Reading the interface between a minibinder and FlgM

A tryptophan sits among the hydrophobic helical residues of this site on the target, the bacterial flagellar biosynthesis protein FlgM. A 64-residue minibinder lays its second helix across that surface and pairs a short strand with a strand of the target. All structures and outcomes here are computational predictions, presumably reasonable guesses but not measured results.

Target sequence: MGGEYHPPHLVLFRGAVESACGLASSAVGPFYCAADRRVYLDRSFFEALAQRFGAPGEFARAYVIAHEIGHHVQNQMGITAKMAQQRGGAGEARSNALSVQLELQADCFAGIWGHFARQRKLLDPGDVESGLAAAAAIGDDRIQRQSRDHVSPESFTHGSSAQRVRWFRAGLDSGAVRQCTAH

Starting binder: DFDFKKEDEKGQEKYKKPPKVTIEVLFGEEGEDVERLKRLIRRFVAFFRIFYYAFKKYLEYLAQ

Predicted complex (target, then binder):
């Protein structure tokens, strides 16, 4: 079980940033580093999201921030450490599948935020649809096209675009934490 | 038996002050756009504090 909650430290950057998880460039985009408990937010990534998705880009940005803070929740709860223990001694395919589980859970947590954001009138009507589109665009399709012409489930560490959309929608439609732990 | 809506409502009453969060801005202009982003981030941190304890309660319920 997790302990007392400590909010993450957040870092807004451009270009490149050093973290306890290594050097990261803007090509990596936003990420969470469990080793230093920091959420790293690349400003140019959000500018590209706004340019690419226009007015719905605000929700896409919100989705991305929620996903990374979802990783902080996983870390504080001890889920990240438990998953790291299970990955020890695992083959590459099993290790990648465990990493995908963490990513899909974070997408589901972002969905729960979106569910309650709608109830609190923080979203314009189109932002839910743009969030789903952003999840699809963020998927591993961009990485796979750089490395190969084909998509391979075993090489995904973040899940396919379809998987990410499915888990986001599970949280969004239900608002129920049980939907994020049922795997 | 678990109701996240009720836990959210309890959290809103209990945690009237926003959580303290460090937001560091490296290299670049700070202006109204950055301040708007900081306000958005603080709303997320506030939500996920409530979510964390609600999620923790749910996991403890499962472990009974």
């Amino acid at each position: 079980m997790g302990g007392e909650y400590h909010p993450p430290h957040l870092v807004l950057f451009r270009g490149a940033v050093e973290s306890a998880c290594g050097l990261a460039s803007s090509a990596v985009g936003p990420f969470y580093c469990a080793a230093d408990r920091r959420v790293y937010l690349d400003r140019s990534f959000f500018e590209a999201l706004a340019q690419r998705f226009g007015a719905p880009g605000e929700f896409a940005r919100a989705y991305v921030i929620a996903h990374e803070i979802g990783h902080h929740v996983q870390n504080q709860m001890g889920i990240t450490a438990k998953m790291a223990q299970q990955r020890g001694g695992a083959g590459e395919a099993r290790s990648n599948a465990l990493s995908v589980q963490l990513e899909l859970q974070a997408d589901c947590f972002a969905g729960i935020w979106g569910h309650f954001a709608r109830q609190r009138k923080l979203l314009d009507p189109g932002d839910v649809e743009s969030g789903l589109a952003a999840a699809a665009a963020i998927g591993d399709d961009r990485i796979q096209r750089q490395s190969r012409d084909h998509v391979s489930p075993e090489s995904f560490t973040h899940g396919s675009s379809a998987q990410r959309v499915r888990w986001f929608r599970a949280g969004l439609d239900s608002g129920a934490v049980r939907q994020c732990t049922a795997h | 038996d678990f109701d996240f809506k009720k836990e959210d409502e309890k959290g809103q009453e209990k945690y009237k002050k926003p959580p303290k969060v460090t937001i560091e801005v490296l290299f670049g202009e700070e202006g109204e756009d950055v301040e708007r982003l900081k306000r958005l981030i603080r709303r997320f941190v506030a939500f996920f504090r409530i979510f964390y304890y609600a999620f923790k309660k749910y996991l403890e319920y499962l472990a009974q």

Each design is made from the best so far, the incumbent, and ranked against it. Mutations are always in the binder and carry forward only when their design becomes the incumbent.

What happens when Leu26Thr and Phe55Tyr add hydroxyl groups to a loop and the second helix? The design ranks about the same. Thr26 loses leucine's packing on target Val11 but keeps the backbone pairing with target Leu12 and adds a hydrogen bond there. Tyr55 retains most of its hydrophobic neighbors and hydrogen-bonds to target Gln105. Gains and losses may cancel, though neither mutation is tested alone.

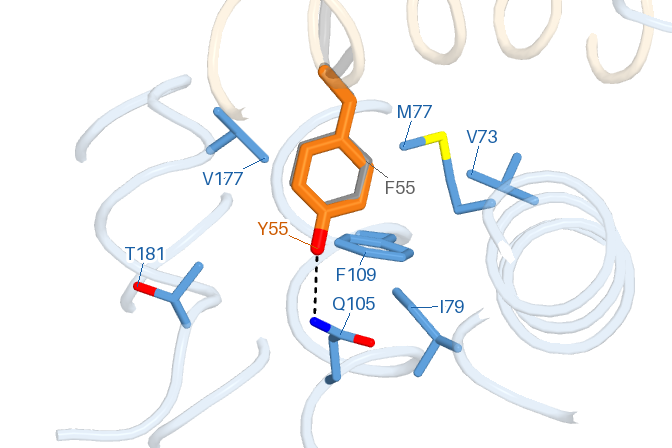
Phe55Tyr, with the old side chain gray, the new one orange, and target residues including Met77, Gln105 and Phe109 blue. These views use one predicted model apiece and draw its polar contacts as dashes; only those that persist from model to model count as bonds in the text.

How does Val21Trp, a much larger side chain in the loop before the strand, fare? It underperforms in silico. Valine only grazes target Pro8 and Leu10, whereas tryptophan rests on target Pro7, which loses its contact with binder Val45. The bulky ring may disturb nearby packing, at a cost that a new salt bridge from binder Glu24 to target Arg38 does not repay.

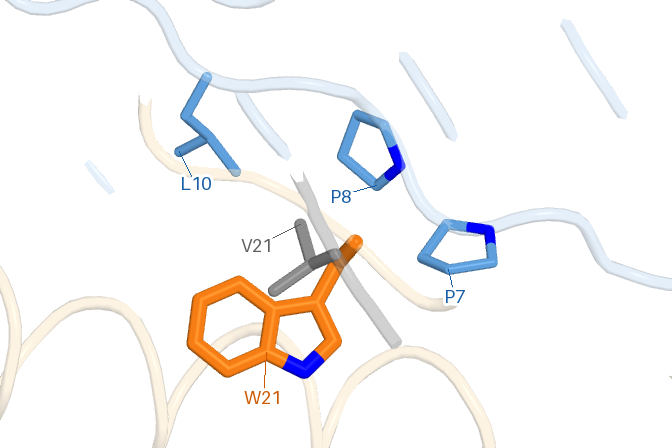
Val21Trp beside target Pro7, Pro8 and Leu10.

What about Leu59Trp, near the end of the second helix? The predicted effect is neutral. Leucine touches target Met1 and Met77, while tryptophan keeps only Met77, and other contacts come and go around it. The extra bulk finds no new partner of its own.

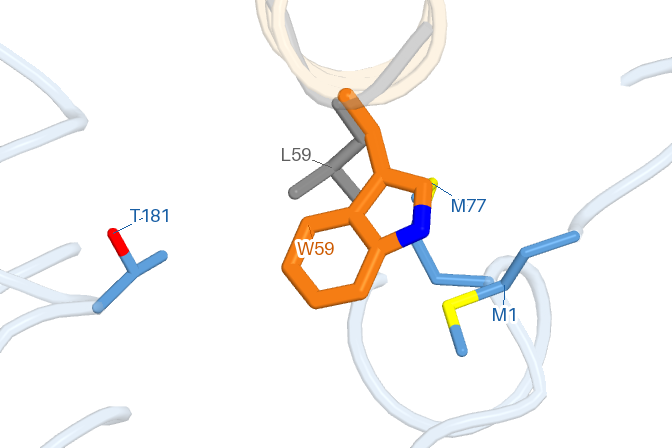
Leu59Trp with target Met1, Met77 and Thr181.

Does Phe4Leu, which removes a ring from the first helix, change the ranking? It makes no real difference. Leucine lies against target Phe116 just as phenylalanine does, suggesting that a hydrophobic side chain need not be aromatic to serve here.

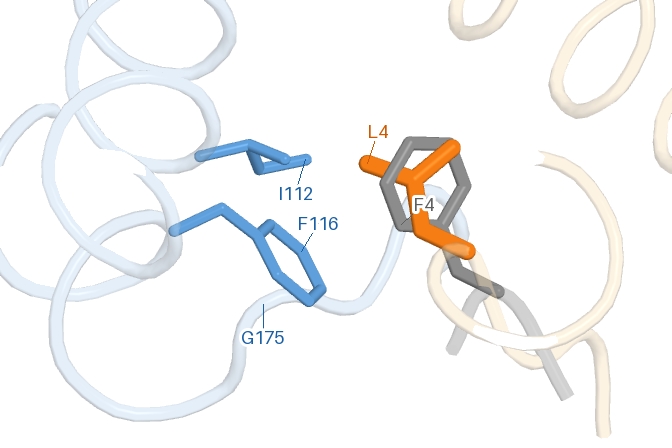
Phe4Leu near target Ile112, Phe116 and Gly175.

What follows from Tyr52Leu, which removes a ring from the second helix? It is predicted to diminish binding greatly. Tyrosine fits against target Gly3, Tyr5, Gln76 and Met77 and hydrogen-bonds to the backbones of Gly3 and Gln76, linking the target's N-terminal loop to one of its helices. The leucine variant cannot be placed reliably on the target, so this design alone cannot tell us whether the ring or the hydroxyl is missed.

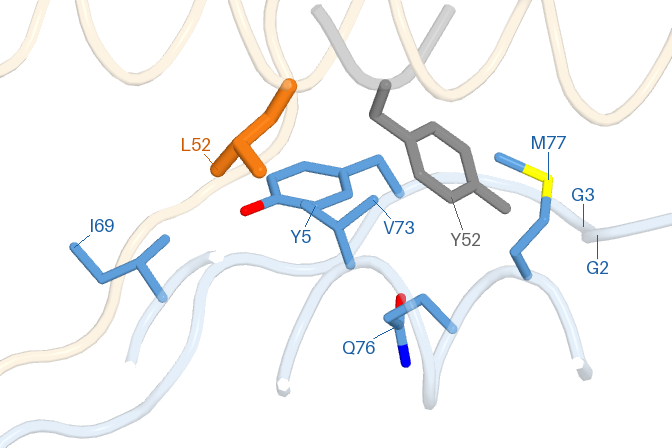
Tyr52Leu, with the variant laid onto the earlier design's pose, among target residues including Gly3, Tyr5, Gln76 and Met77.

And Phe44Leu, earlier in the same helix? This design outperforms the incumbent in silico and replaces it. Phenylalanine contacts target Ala62, Ile65, Ala66, Ile69 and the site's tryptophan, Trp113; leucine keeps just Ile65 and Trp113. Meanwhile, binder Leu40 reaches target Arg61, and binder Phe27 reaches target Phe13 and Arg14. The smaller side chain may let neighboring parts of the binder settle closer.

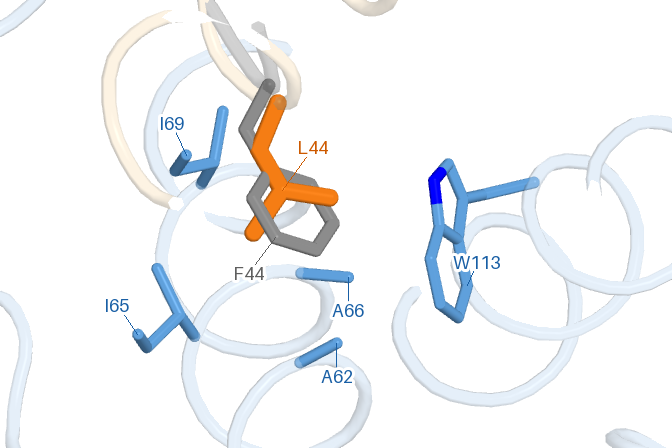
Phe44Leu among target Ala62, Ile65, Ala66, Ile69 and Trp113.

With Leu44 in place, what does Tyr52Phe do? The ranking holds steady, so tyrosine stays. Phenylalanine gives up the hydrogen bonds to the target backbone but still sits against target Tyr5, Gln76 and Met77, and binder Lys56 gains a hydrogen bond to the backbone of target Gly2. Set beside the leucine result, this suggests that the ring matters more than the hydroxyl.

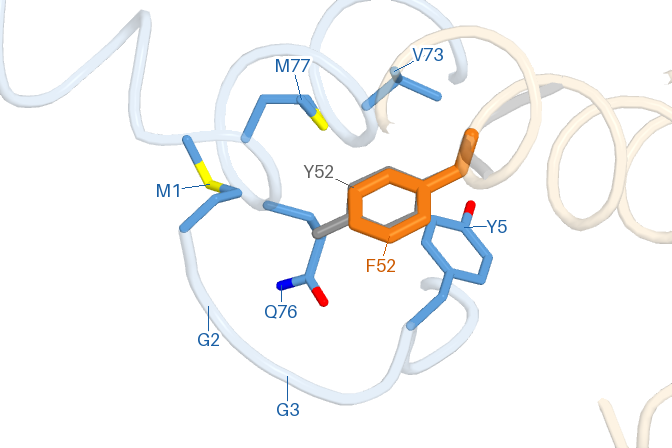
Tyr52Phe with target residues including Gly2, Tyr5, Gln76 and Met77.

How does Tyr58Ser, toward the end of that helix, compare? It comes out roughly level. Tyrosine covers target Val177, Arg178 and Thr181, while serine barely reaches the first two. That packing appears dispensable, a reminder that a visible contact need not contribute much.

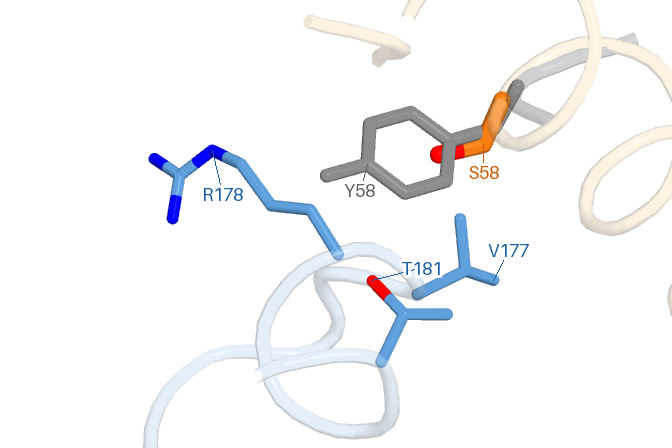
Tyr58Ser beside target Val177, Arg178 and Thr181.

Is Leu40Trp, in the early part of the second helix, expected to help or hurt? Neither, to any clear degree. Leucine lies against target Arg61 and Ala62; tryptophan contacts target Glu58, Ala62 and Trp113 and hydrogen-bonds to Glu58. There seems to be room for the ring, but it may simply trade one adequate fit for another.

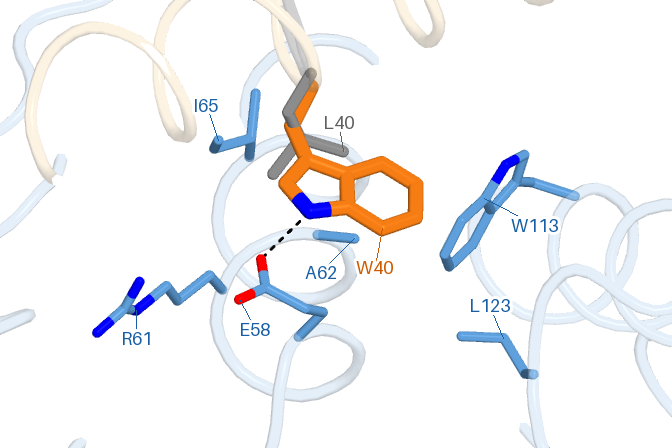
Leu40Trp with target residues including Glu58, Arg61, Ala62 and Trp113.

What comes of pairing Asp1Trp at the N-terminus with Phe27Asp in the loop after the strand? The predicted effect is positive, and both enter the incumbent. Position 1 exchanges a salt bridge with target Arg178 for hydrophobic contact with target Leu122. Position 27 gives up packing on target Leu12, Phe13, Arg14 and Arg43 and finds no lasting partner. Tryptophan may cover useful surface, or aspartate may suit the nearby arginines, but the credit cannot be assigned to either.

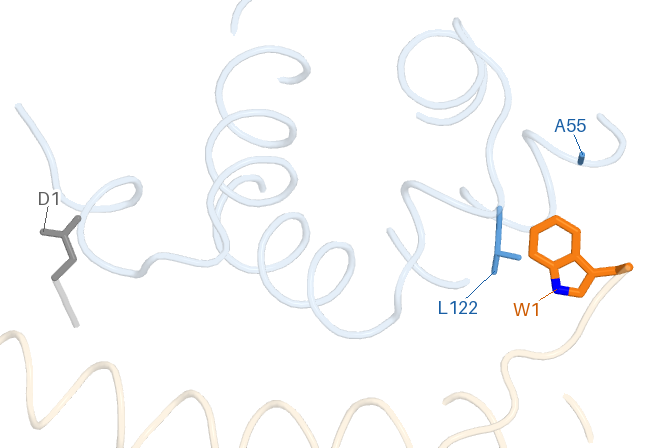
Asp1Trp, with the old binder laid onto the new pose, near target Ala55 and Leu122.

Where does a design land that combines Ile23Tyr in the strand with Tyr52Leu? It ranks far worse. Position 23 only skims target Leu10 and Leu12 both before and after. Leu52 still touches target Tyr5, Gln76 and Met77 but lacks tyrosine's hydrogen bonds, and salt bridges to target Arg14, Arg43 and Arg61 disappear elsewhere. Given the earlier variants at position 52, the missing ring is the likely cause, although Tyr23 may contribute.

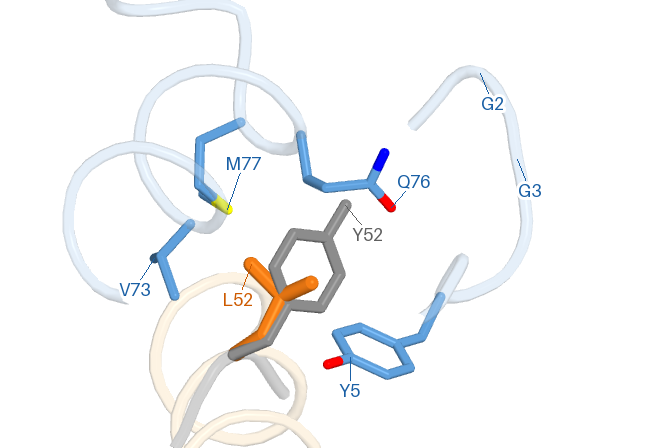
Tyr52Leu among target residues including Gly3, Tyr5, Gln76 and Met77.

What is the effect of Phe2Leu in the opening loop together with Arg36Asp, a charge reversal in the second helix? Predicted binding is essentially unchanged. Neither residue at position 2 holds on to the target. Arg36 forms a salt bridge with target Glu58 but also sits near the positive charge of target Arg61, and Asp36 engages neither. Removing an attraction along with a repulsion may leave the balance where it was.

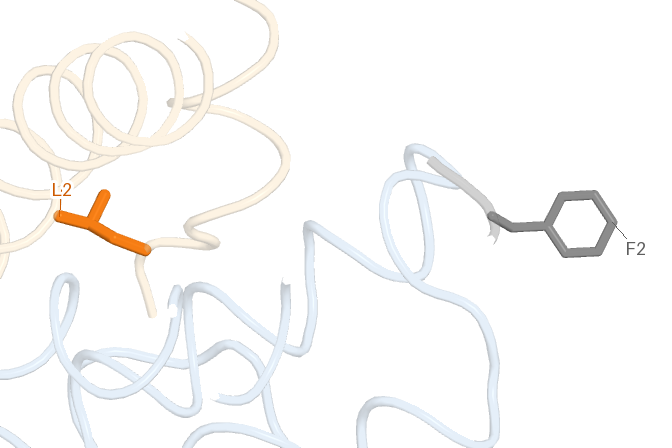
Phe2Leu, with the old binder laid onto the new pose and no target residue close enough to draw.

How does Asp8Phe, which swaps a charge for a ring in the first helix, turn out? It is predicted to boost binding and joins the incumbent. Asp8 pairs with target Arg120 in the starting design but by now has no stable partner. Phenylalanine settles on target Phe116, while binder Phe4 gains contact with target Ala176 and Val177. The first helix plausibly now presents a more continuous hydrophobic face.

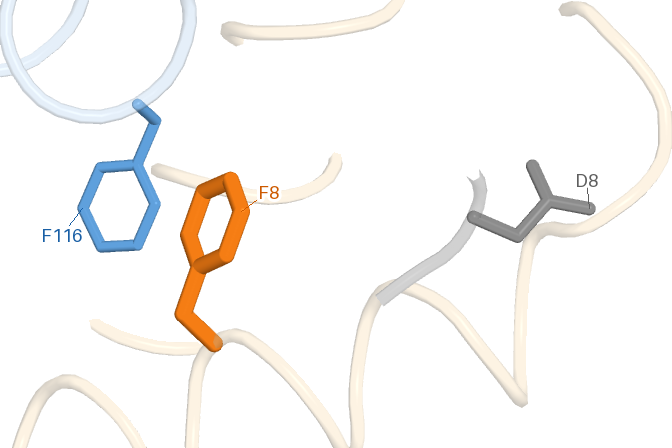
Asp8Phe, with the old binder laid onto the new pose, beside target Phe116.

What if Phe8Ser then makes that position small and polar? The mutation is expected to hurt, so phenylalanine remains. Serine still touches target Phe116 but presumably covers much less of it, consistent with phenylalanine also outranking aspartate. Farther away, binder Tyr52 and Lys56 lose hydrogen bonds to the backbones of target Gln76 and Gly2, respectively.

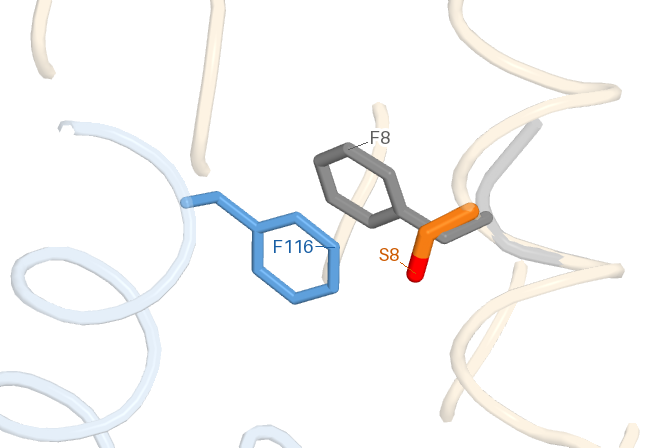
Phe8Ser next to target Phe116.

Does Thr22Ile, just before the strand, shift the prediction? The design ranks alongside the incumbent without displacing it. Both residues lean on target His9 and make a backbone hydrogen bond with target Leu10. Both are also beta-branched and suit an extended chain, which may be why the hydroxyl is not missed.

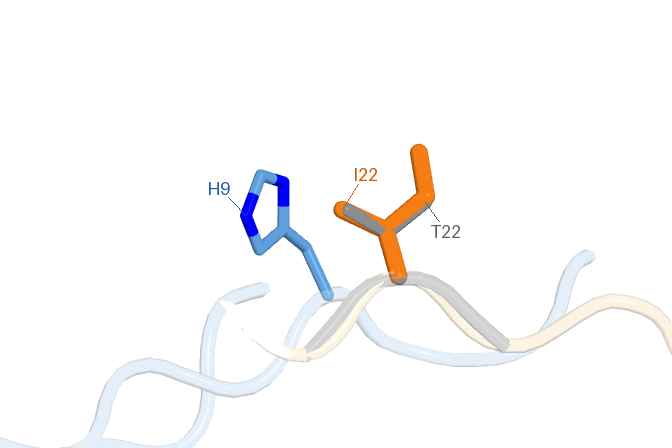
Thr22Ile against target His9.

The best design of the series carries Asp1Trp, Asp8Phe, Phe27Asp and Phe44Leu. It ranks far better than the start, and its interface is predicted with confidence.

Final binder: WFDFKKEFEKGQEKYKKPPKVTIEVLDGEEGEDVERLKRLIRRLVAFFRIFYYAFKKYLEYLAQ

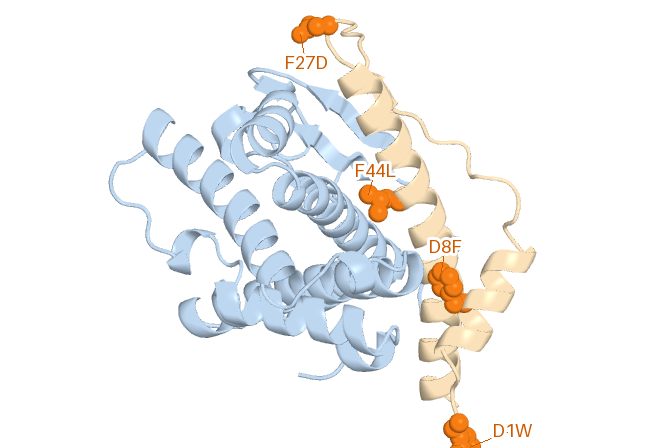
The whole final complex, with the target pale blue, the binder pale orange, and side chains that differ from the start as orange spheres.

For this target, the predictions favor a hydrophobic helix face laid across target Val73, Met77, Phe109, Ile112 and Trp113. Binder Phe47, Phe48, Phe51 and Phe55 supply much of that packing, although the first three are never varied. Alongside it, binder positions 22, 24 and 26 pair through their backbones with target Leu10 and Leu12, and binder Glu29 offers a negative charge to target Arg14 and Arg43.

Within the binder, the predictions favor an aromatic ring at position 52, either tyrosine or phenylalanine, leucine over phenylalanine at 44, and phenylalanine at 8 to cover target Phe116. Trp1 and Asp27 are supported only as a pair, while positions 4, 22, 40, 58 and 59 tolerate the substitutions tried. The choices to avoid are tryptophan at 21, a small polar or acidic residue at 8 and, above all, leucine in place of the ring at 52.